Binder design against cofilin

The target is a yeast cofilin, an actin-binding protein. Its site comprises an aromatic-rich helix near the N-terminus, the loop that follows, and a later helix that mixes hydrophobic and charged side chains.

Target sequence: MVCAFNAFNAVWRYHHFNNFILTFSPDPGIVAVADESLQAFNDLKLGKKHKFIIYKLNDSKTEIVVEETSTESDYDAFLEKLPENDCKYAIYDFEYEIGGGEGKRNKIVFFTWSPDTAPIRSKMVYASSKDALRRALNGVSTDIQGTDFSEVAYETILEKVSRAAGSH

The starting design is a three-helix minibinder of 72 residues: QSRRRLLELMLELYEEMEKFFSRSQLQEFYNIYQEELEERGEGGEDEEANQEFIERLMERFQRRLEEEARRQ

Predicted starting complex, target first:
Amino acid sequence: MVCAFNAFNAVWRYHHFNNFILTFSPDPGIVAVADESLQAFNDLKLGKKHKFIIYKLNDSKTEIVVEETSTESDYDAFLEKLPENDCKYAIYDFEYEIGGGEGKRNKIVFFTWSPDTAPIRSKMVYASSKDALRRALNGVSTDIQGTDFSEVAYETILEKVSRAAGSH
Amino acid sequence: QSRRRLLELMLELYEEMEKFFSRSQLQEFYNIYQEELEERGEGGEDEEANQEFIERLMERFQRRLEEEARRQ
């Protein structure tokens, strides 16, 4: 119990010292969005060439790149791409029916996938990098933060997409 | 620029914290970090703003550790 507070104080003092050192270091820049990542999104949004896109950070965590695109319309095929122990971003062109037989609508859904069993360091990097990708993607109607499969289940997304459309 | 600098500071801090805290405590640290990122506006991301961010985060984390200790 007391050991956790002593460790916390040691980390806090270490952080203050390193903060001074890093203040004088050159900035490495922001996380970039690869041209292919933007092209894949436009292909999905405007070209209807993809049903979903899986994004990841490259190994150096400096750039958001496409891991996979797919035309598979089965939502379970999309869920299979979300690993239990790693983070991803994703875009899904979500189709749903408007009640009363008024036909179907499509909404573009953005996912941040950060499962509880992912490395915490990775979860921090993806949380910090989200805005770089999200700001580059015009026309996303719904943002979903997923930490387990119940939060990204078909019925969960259907409810959120349908409610957003109805409630304005 | 300053968004990447904040991330680098946080990752270095995290690497040191990993030596002392349980995964459950590190998960709570991450939860606070995510909340603070969402509350941070488009406003100043200069060194002073980054320092205030980290100080606020560490104060919240310390409070969570103290609450946990009282419950045990």
């Amino acid at each position: 119990m007391v050991c956790a507070f002593n460790a916390f104080n040691a980390v806090w003092r270490y952080h203050h010292f390193n903060n001074f050192i890093l203040t004088f270091s050159p900035d490495p820049g922001i996380v970039a969005v690869a041209d292919e990542s933007l092209q894949a999104f436009n292909d999905l949004k405007l070209g209807k060439k993809h049903k979903f896109i899986i994004y990841k950070l490259n190994d150096s965590k400096t750039e958001i790149v496409v891991e996979e695109t797919s035309t598979e319309s089965d939502y379970d095929a999309f869920l299979e791409k979300l690993p239990e122990n790693d983070c991803k971003y994703a875009i899904y062109d979500f189709e749903y029916e408007i009640g009363g037989g008024e036909g179907k609508r499509n909404k573009i859904v953005f996912f941040t996938w950060s499962p509880d069993t992912a490395p915490i360091r990775s979860k921090m990097v993806y949380a910090s990098s989200k805005d770089a990708l999200r700001r580059a993607l015009n026309g996303v109607s719904t943002d979903i933060q997923g930490t387990d499969f119940s939060e990204v289940a078909y019925e969960t997304i259907l409810e959120k997409v349908s409610r957003a459309a109805g409630s304005h | 620029q300053s968004r990447r600098r904040l991330l680098e500071l946080m990752l270095e801090l995290y690497e040191e914290m990993e030596k002392f805290f349980s995964r459950s405590q590190l998960q709570e640290f991450y939860n606070i970090y995510q909340e603070e990122l969402e509350e941070r506006g488009e406003g100043g991301e200069d060194e002073e703003a980054n320092q205030e961010f980290i100080e606020r985060l560490m104060e919240r984390f310390q409070r969570r550790l103290e609450e946990e200790a009282r419950r045990q």

The binder's first helix touches both target helices. Its second helix lies along the later one, around target Met124, while its third meets target Phe8 and Trp12. Every structure here is a prediction, and each verdict on binding is computed from those structures rather than measured. Substitutions are always in the binder, and each round is built on and compared with the running best.

1. Leu9→Gln + Glu47→His. Leu9, in the first helix, rests against target Asn19 and Leu22, while Glu47, in the third, only grazes target Thr23. The pair is predicted to be helpful and becomes the running best. Gln9 keeps the contact with target Leu22 and adds a hydrogen bond to Asn19, whereas His47 stays peripheral, and binder Glu66 and Ala69 lose their contacts. An amide plausibly suits this partly polar spot better than leucine, though neither substitution is tested alone.

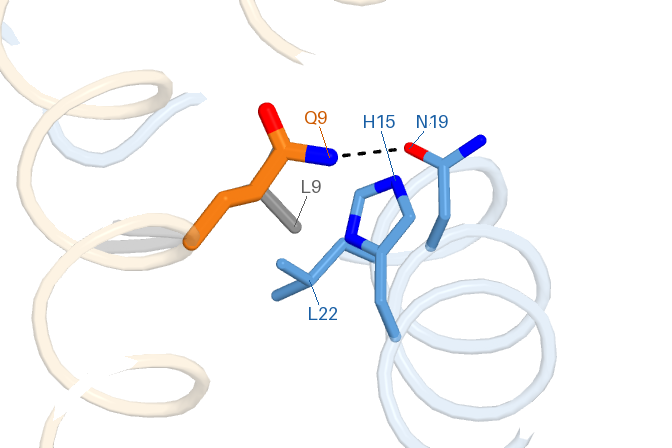
Leu9→Gln, with the old side chain in gray, the new one in orange, and target His15, Asn19 and Leu22 in blue. Throughout, dashed lines are the polar contacts of just the one model drawn; a bond that most other predictions lack is treated as absent in the text.

2. Phe21→Ile + Phe61→Asn + Gln62→Leu. Loop residue Phe21 sits against target Ala7; in the third helix, Phe61 brushes target Phe8 and Gln62 lies against it. The variant is expected to be a much weaker binder and is dropped. It cannot be placed reliably on the target. Removing both aromatic rings may undermine the binder's own core as well as the surface that receives target Phe8.

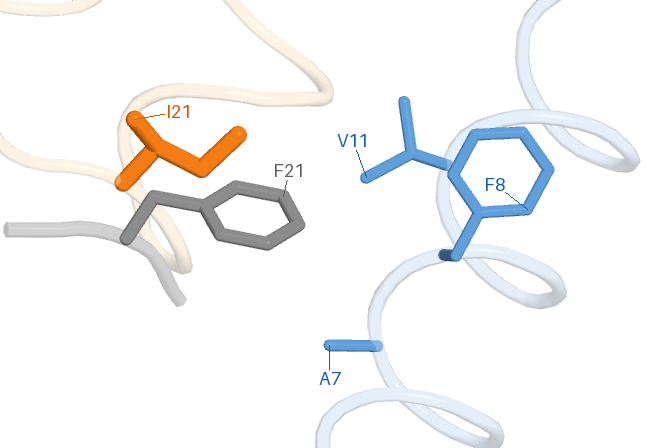
Phe21→Ile beside target Ala7, Phe8 and Val11.

3. Arg5→Met + Glu15→Ala + Met58→Ile. In the first helix, Arg5 hydrogen-bonds to the backbone of target Leu22, Ser25 and Pro26, and Glu15 forms a salt bridge with target Arg121. Met58, in the third, nestles against target Phe8 and Trp12. The modelled interaction gets weaker, so the running best stands. The binder shifts, Met5 merely skims target Asp27, and neither Ala15 nor Ile58 holds a contact. Lost polar bonding and lost methionine reach could both contribute.

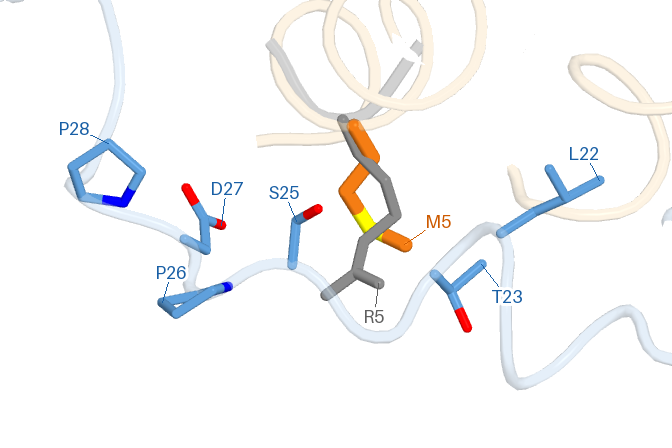
Arg5→Met with target Leu22, Ser25, Pro26, Asp27 and Pro28.

4. Leu11→Tyr + Glu15→Asp + Arg23→Ile. Leu11, in the first helix, fits among target Arg121, Met124 and Val125, and Glu15 pairs with the same arginine. Arg23, in the second helix, hydrogen-bonds to the backbone of target Asp116 and Ala118. This set is predicted to be very harmful and is discarded. No dependable bound arrangement emerges. Tyrosine may be too large for the leucine's niche, and an isoleucine side chain cannot donate hydrogen bonds.

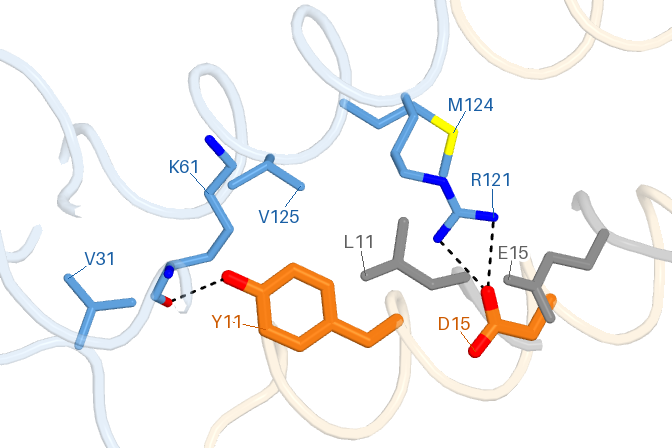
Leu11→Tyr + Glu15→Asp near target Arg121, Met124 and Val125.

5. Arg3→Tyr + Leu11→Phe + Leu37→Asn. Arg3, early in the first helix, makes a salt bridge with target Asp131. Leu11 occupies its niche by target Val125, and second-helix Leu37 covers target Ala127. A far weaker binder is expected, and nothing is kept. The docking becomes uncertain, which may reflect the lost charge pair, crowding by a rigid ring at position 11, or a polar amide facing the target's alanine.

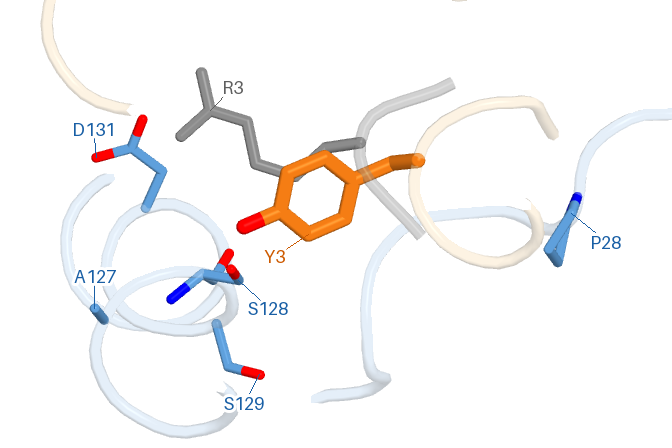
Arg3→Tyr alongside target Ala127, Ser128 and Asp131.

6. Leu11→Gly + Gln51→Ala + Leu65→Ala. Leu11 contacts target Arg121, Met124 and Val125. In the third helix, Gln51 hydrogen-bonds to target Asn19 and Leu65 lightly touches target Phe8. The modelled interaction gets much weaker, leaving the running best in place. With no trustworthy complex to inspect, glycine is a reasonable suspect, since it removes a hydrophobic side chain and tends to loosen a helix.

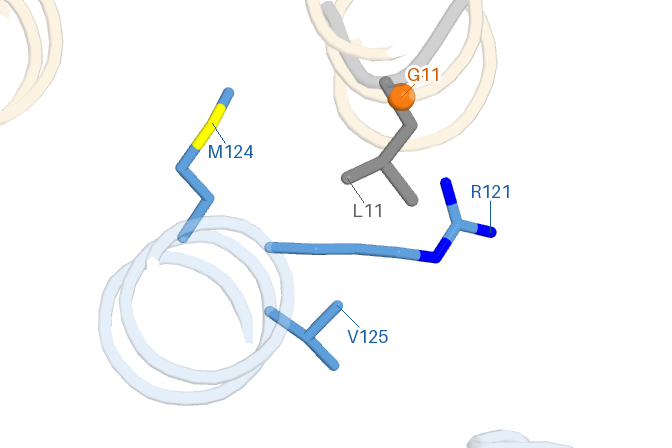
Leu11→Gly facing target Arg121, Met124 and Val125.

7. Leu7→Met + Leu11→Asn + Leu26→Ile. Leu7 lies against target Val125 and Ser128, a turn from where Leu11 meets target Met124 and Val125. Leu26, in the second helix, just reaches target Ile120. Together they are predicted to be severely harmful and are not retained. The binder finds no convincing placement, perhaps because asparagine buries a polar group against hydrophobic side chains. Larger, smaller and polar replacements for Leu11 all fare badly, although always alongside other substitutions.

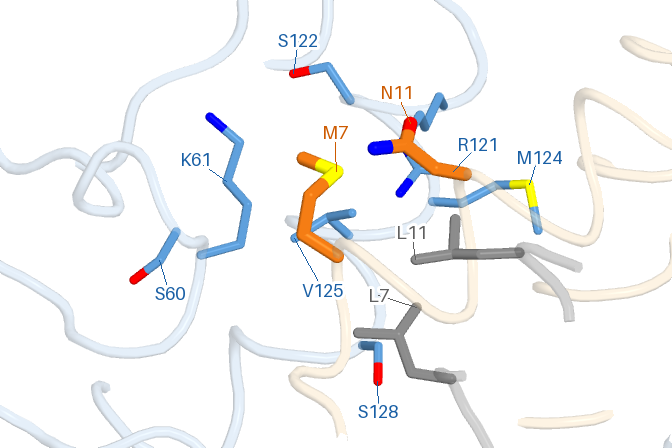
Leu7→Met + Leu11→Asn with target Arg121, Met124, Val125 and Ser128.

8. Gln1→Glu + Tyr14→Lys. Gln1, at the binder's tip, has only a glancing contact with target Asp27. Binder Tyr14, in the first helix, spreads its ring over target Ile120, Arg121 and Met124. The result is expected to be a much weaker binder and is set aside. Its position on the target is unresolved. Lysine probably costs more than the change at the tip, as it gives up the ring and brings positive charge near target Arg121 and Lys123.

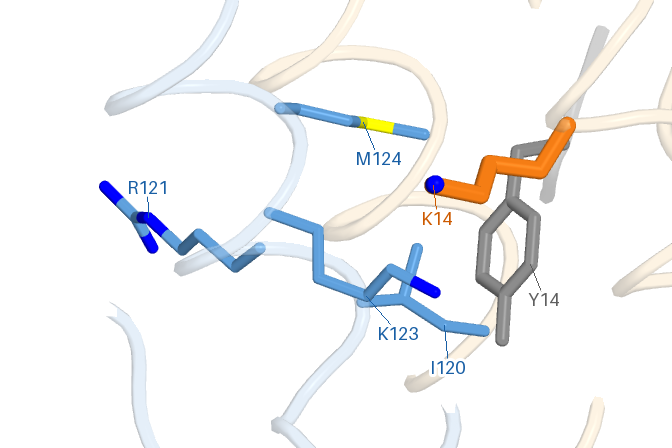
Binder Tyr14→Lys among target Ile120, Arg121, Lys123 and Met124.

9. Glu12→Leu + Met58→Val. Glu12, in the first helix, sits at the edge of target Tyr14, Asn18 and Leu22, while Met58 spans target Phe8 and Trp12. Here the modelled interaction gets far weaker, and the running best holds. Leu12 lies against target Tyr14 and makes a backbone hydrogen bond to it. Val58 touches target Val11 instead of the aromatic rings, and binder Phe20 leaves target Ala7. As with isoleucine in round 3, a β-branched side chain seems unable to match methionine's reach.

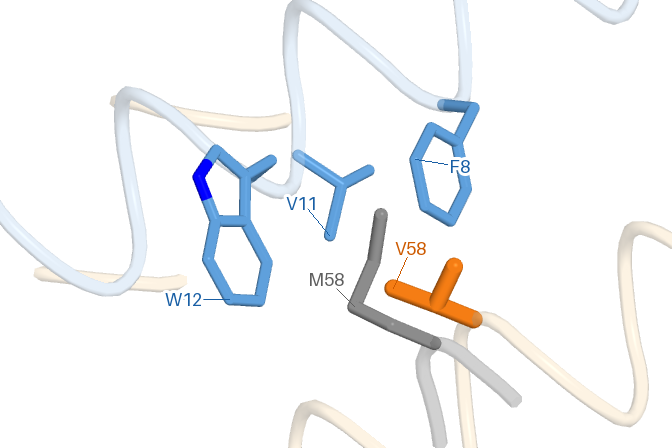
Met58→Val next to target Phe8, Val11 and Trp12.

10. Arg4→Met + Tyr14→Asn + Phe21→Trp. Arg4, in the first helix, runs along target Pro28 and Gly29 and hydrogen-bonds to the backbone of target Lys61. Binder Tyr14 covers the patch around target Ile120, and Phe21 meets target Ala7. The combination is predicted to be very harmful and goes no further. There is no reliable complex to read. Asparagine is probably too small and polar to replace the tyrosine, though the other substitutions may add to the loss.

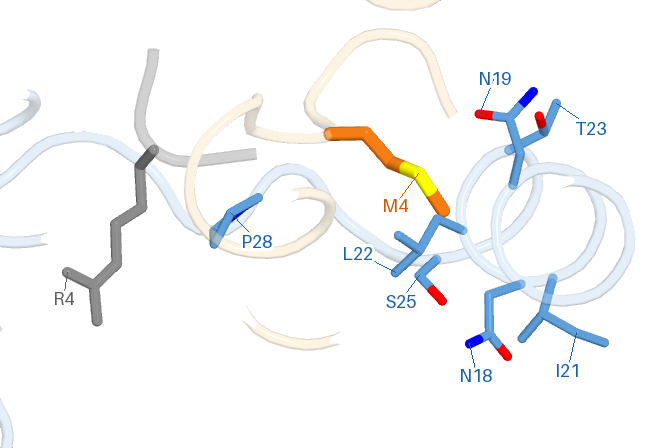
Arg4→Met, shown with target Leu22, Ser25 and Pro28.

11. Met17→Lys + Leu37→Gln + Gln51→Glu. Met17, in the first helix, leans on target Val11, Leu37 covers target Ala127, and Gln51 hydrogen-bonds to target Asn19. This design is expected to be a far weaker binder, so it is dropped. The prediction does not settle on a credible bound position. A likely cause is that hydrophobic contacts with both target helices turn charged or polar at once.

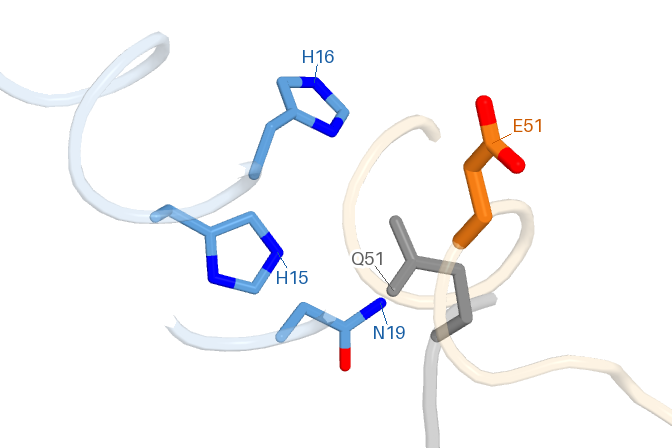
Gln51→Glu near target His15, His16 and Asn19.

12. Arg5→Ser + Gly41→Pro + Gln51→Glu. Arg5 holds the target backbone at Leu22, Ser25 and Pro26, loop residue Gly41 has no lasting contact, and Gln51 bonds to target Asn19. The set is predicted to be harmless but brings no clear gain, and the running best is unchanged. The binder shifts: Ser5 meets target Gly29, Gln1 gains target Phe24, and Glu51 grazes target His16. Arg4 leaves target Pro28 and Gly29, and Glu15 loses its salt bridge. New contacts may offset the lost ones, and Glu51 alone seems unlikely to explain round 11.

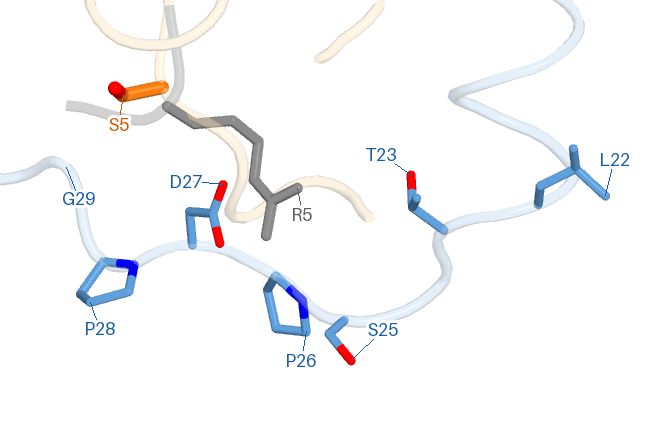
Arg5→Ser beside target Leu22, Ser25, Pro26, Pro28 and Gly29.

13. Leu37→Pro + Met58→Phe. Leu37 touches target Ala127 from the second helix, and Met58 lies against target Phe8 and Trp12. The modelled interaction gets much weaker, and neither substitution is kept. No clear binding geometry remains. Proline probably distorts the helix, while phenylalanine may be too rigid to fit against the target's rings as methionine does.

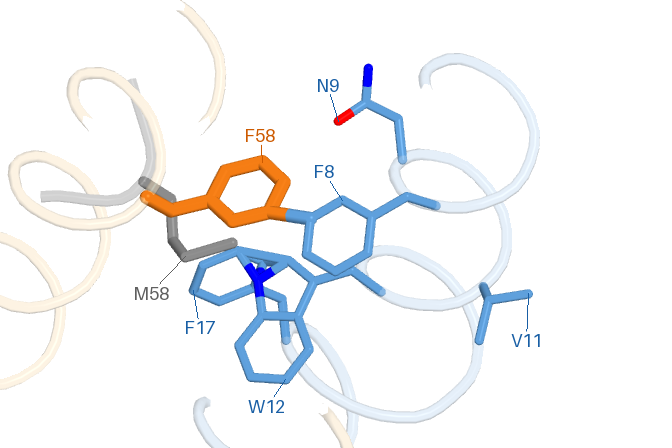
Met58→Phe with target Phe8, Val11 and Trp12.

14. Tyr14→Glu + Ile54→His. Binder Tyr14 rests on target Ile120, Arg121 and Met124, and third-helix Ile54 contacts target Trp12 and His15. Predicted to be strongly harmful, the pair is discarded. The binder's placement is again doubtful, even though glutamate could in principle pair with target Arg121. Positive, neutral and negative replacements at binder position 14 all accompany large losses, suggesting that the ring matters more than charge, although His54 may share responsibility here.

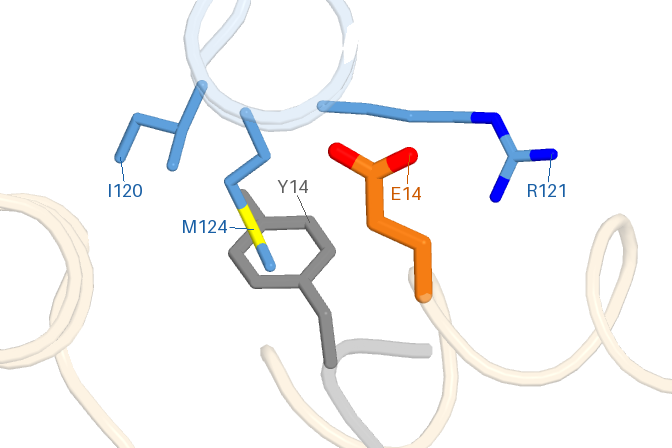
Binder Tyr14→Glu facing target Ile120, Arg121 and Met124.

15. Glu12→Asp + Met17→Ala + Phe20→Tyr. All lie in the first helix: Glu12 skirts target Tyr14, Asn18 and Leu22, Met17 touches target Val11, and Phe20 covers target Ala7 and Val11. The variant is expected to be a stronger binder and becomes the running best. Tyr20 lies across target Ala4, Ala7 and Phe8, Ala17 meets target Phe8, and Asp12 grazes target Trp12. Binder Glu16 and Met58 gain target Phe8 and Asn9 respectively, while Ile54 loses target Trp12. A small, helix-favoring alanine may let the helices settle together as the lysine of round 11 would not, but its share cannot be separated.

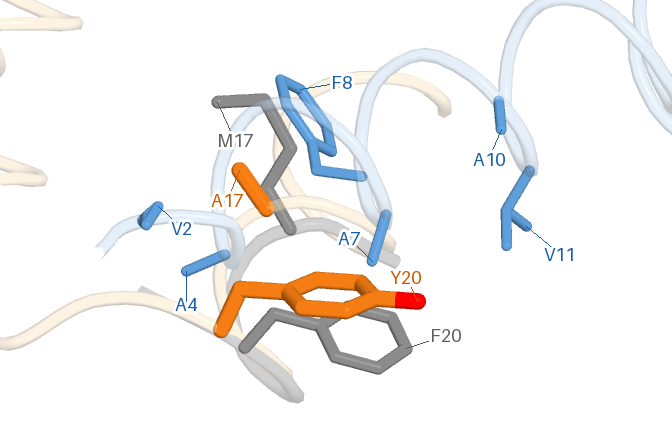
Phe20→Tyr + Met17→Ala along target Ala4, Ala7, Phe8 and Val11.

16. Arg4→Gln + Glu15→Asp + Tyr30→Phe. In the running best, Arg4 touches target Gly29, Glu15 no longer has a stable partner, and second-helix Tyr30 lies on target Lys123 and Met124. The modelled interaction gets stronger, and all three are carried forward. Gln4 follows the target loop from Pro28 to Val31, Asp15 forms a salt bridge with target Arg121, and Phe30 adds target Ala127. Binder Arg5 regains its hydrogen bonds to the target backbone, while Leu13 loses target Phe8 and Trp12 and Glu16 loses target Phe8. A closer fit to the loop and later helix may outweigh those losses, and Asp15 now looks an unlikely cause of the result in round 4.

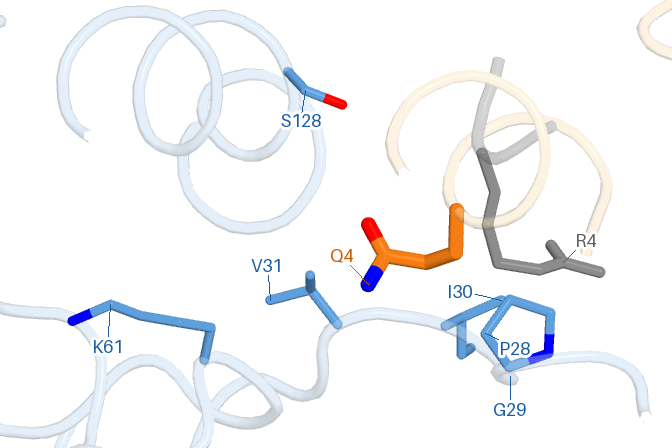
Arg4→Gln by target Pro28, Gly29, Ile30 and Val31.

The best design overall is that of round 16, which combines the substitutions of rounds 1, 15 and 16. Its interface is predicted with confidence, and it is expected to be a much stronger binder than the starting design.

Final sequence: QSRQRLLEQMLDLYDEAEKYFSRSQLQEFFNIYQEELEERGEGGEDHEANQEFIERLMERFQRRLEEEARRQ

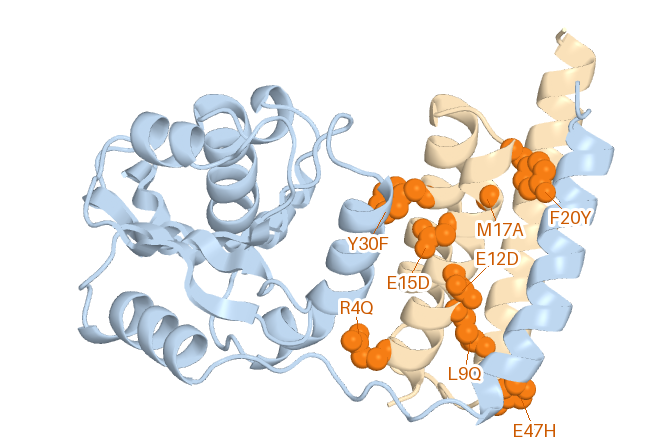
The final complex, with the target in pale blue, the binder in pale orange, and side chains that differ from the start as orange spheres.

The predictions favor a binder that covers both target helices with well-fitted hydrophobic side chains, although every preference is inferred from substitutions made in groups. Against the patch around target Met124, they favor leucine at binder position 11 and tyrosine at 14, supported by Phe30 and Leu37. Against target Phe8 and Trp12, they favor a flexible methionine at 58, with Ile54 and Phe61 nearby. A small residue at 17 and aromatic rings at 20 and 21 suit the surface around target Ala7 and Val11.

At the rim, the predictions favor polar side chains with specific partners. Binder Gln4 and Arg5 engage the target loop, Gln9 and Gln51 hydrogen-bond to target Asn19, and Asp12 bonds to target Tyr14 and Asn18 in the final model. Binder Arg3, Asp15 and Glu42 pair with target Asp131, Arg121 and Arg135 respectively, while Arg23 holds the target backbone at Asp116 and Ala118. Parts of this rim appear adaptable, as round 12 suggests. The predictions argue against resizing Leu11 or making it polar, removing the ring of binder Tyr14, placing β-branched or aromatic residues at 58, and putting charge, polar groups or proline into the hydrophobic helical contacts at 17 and 37.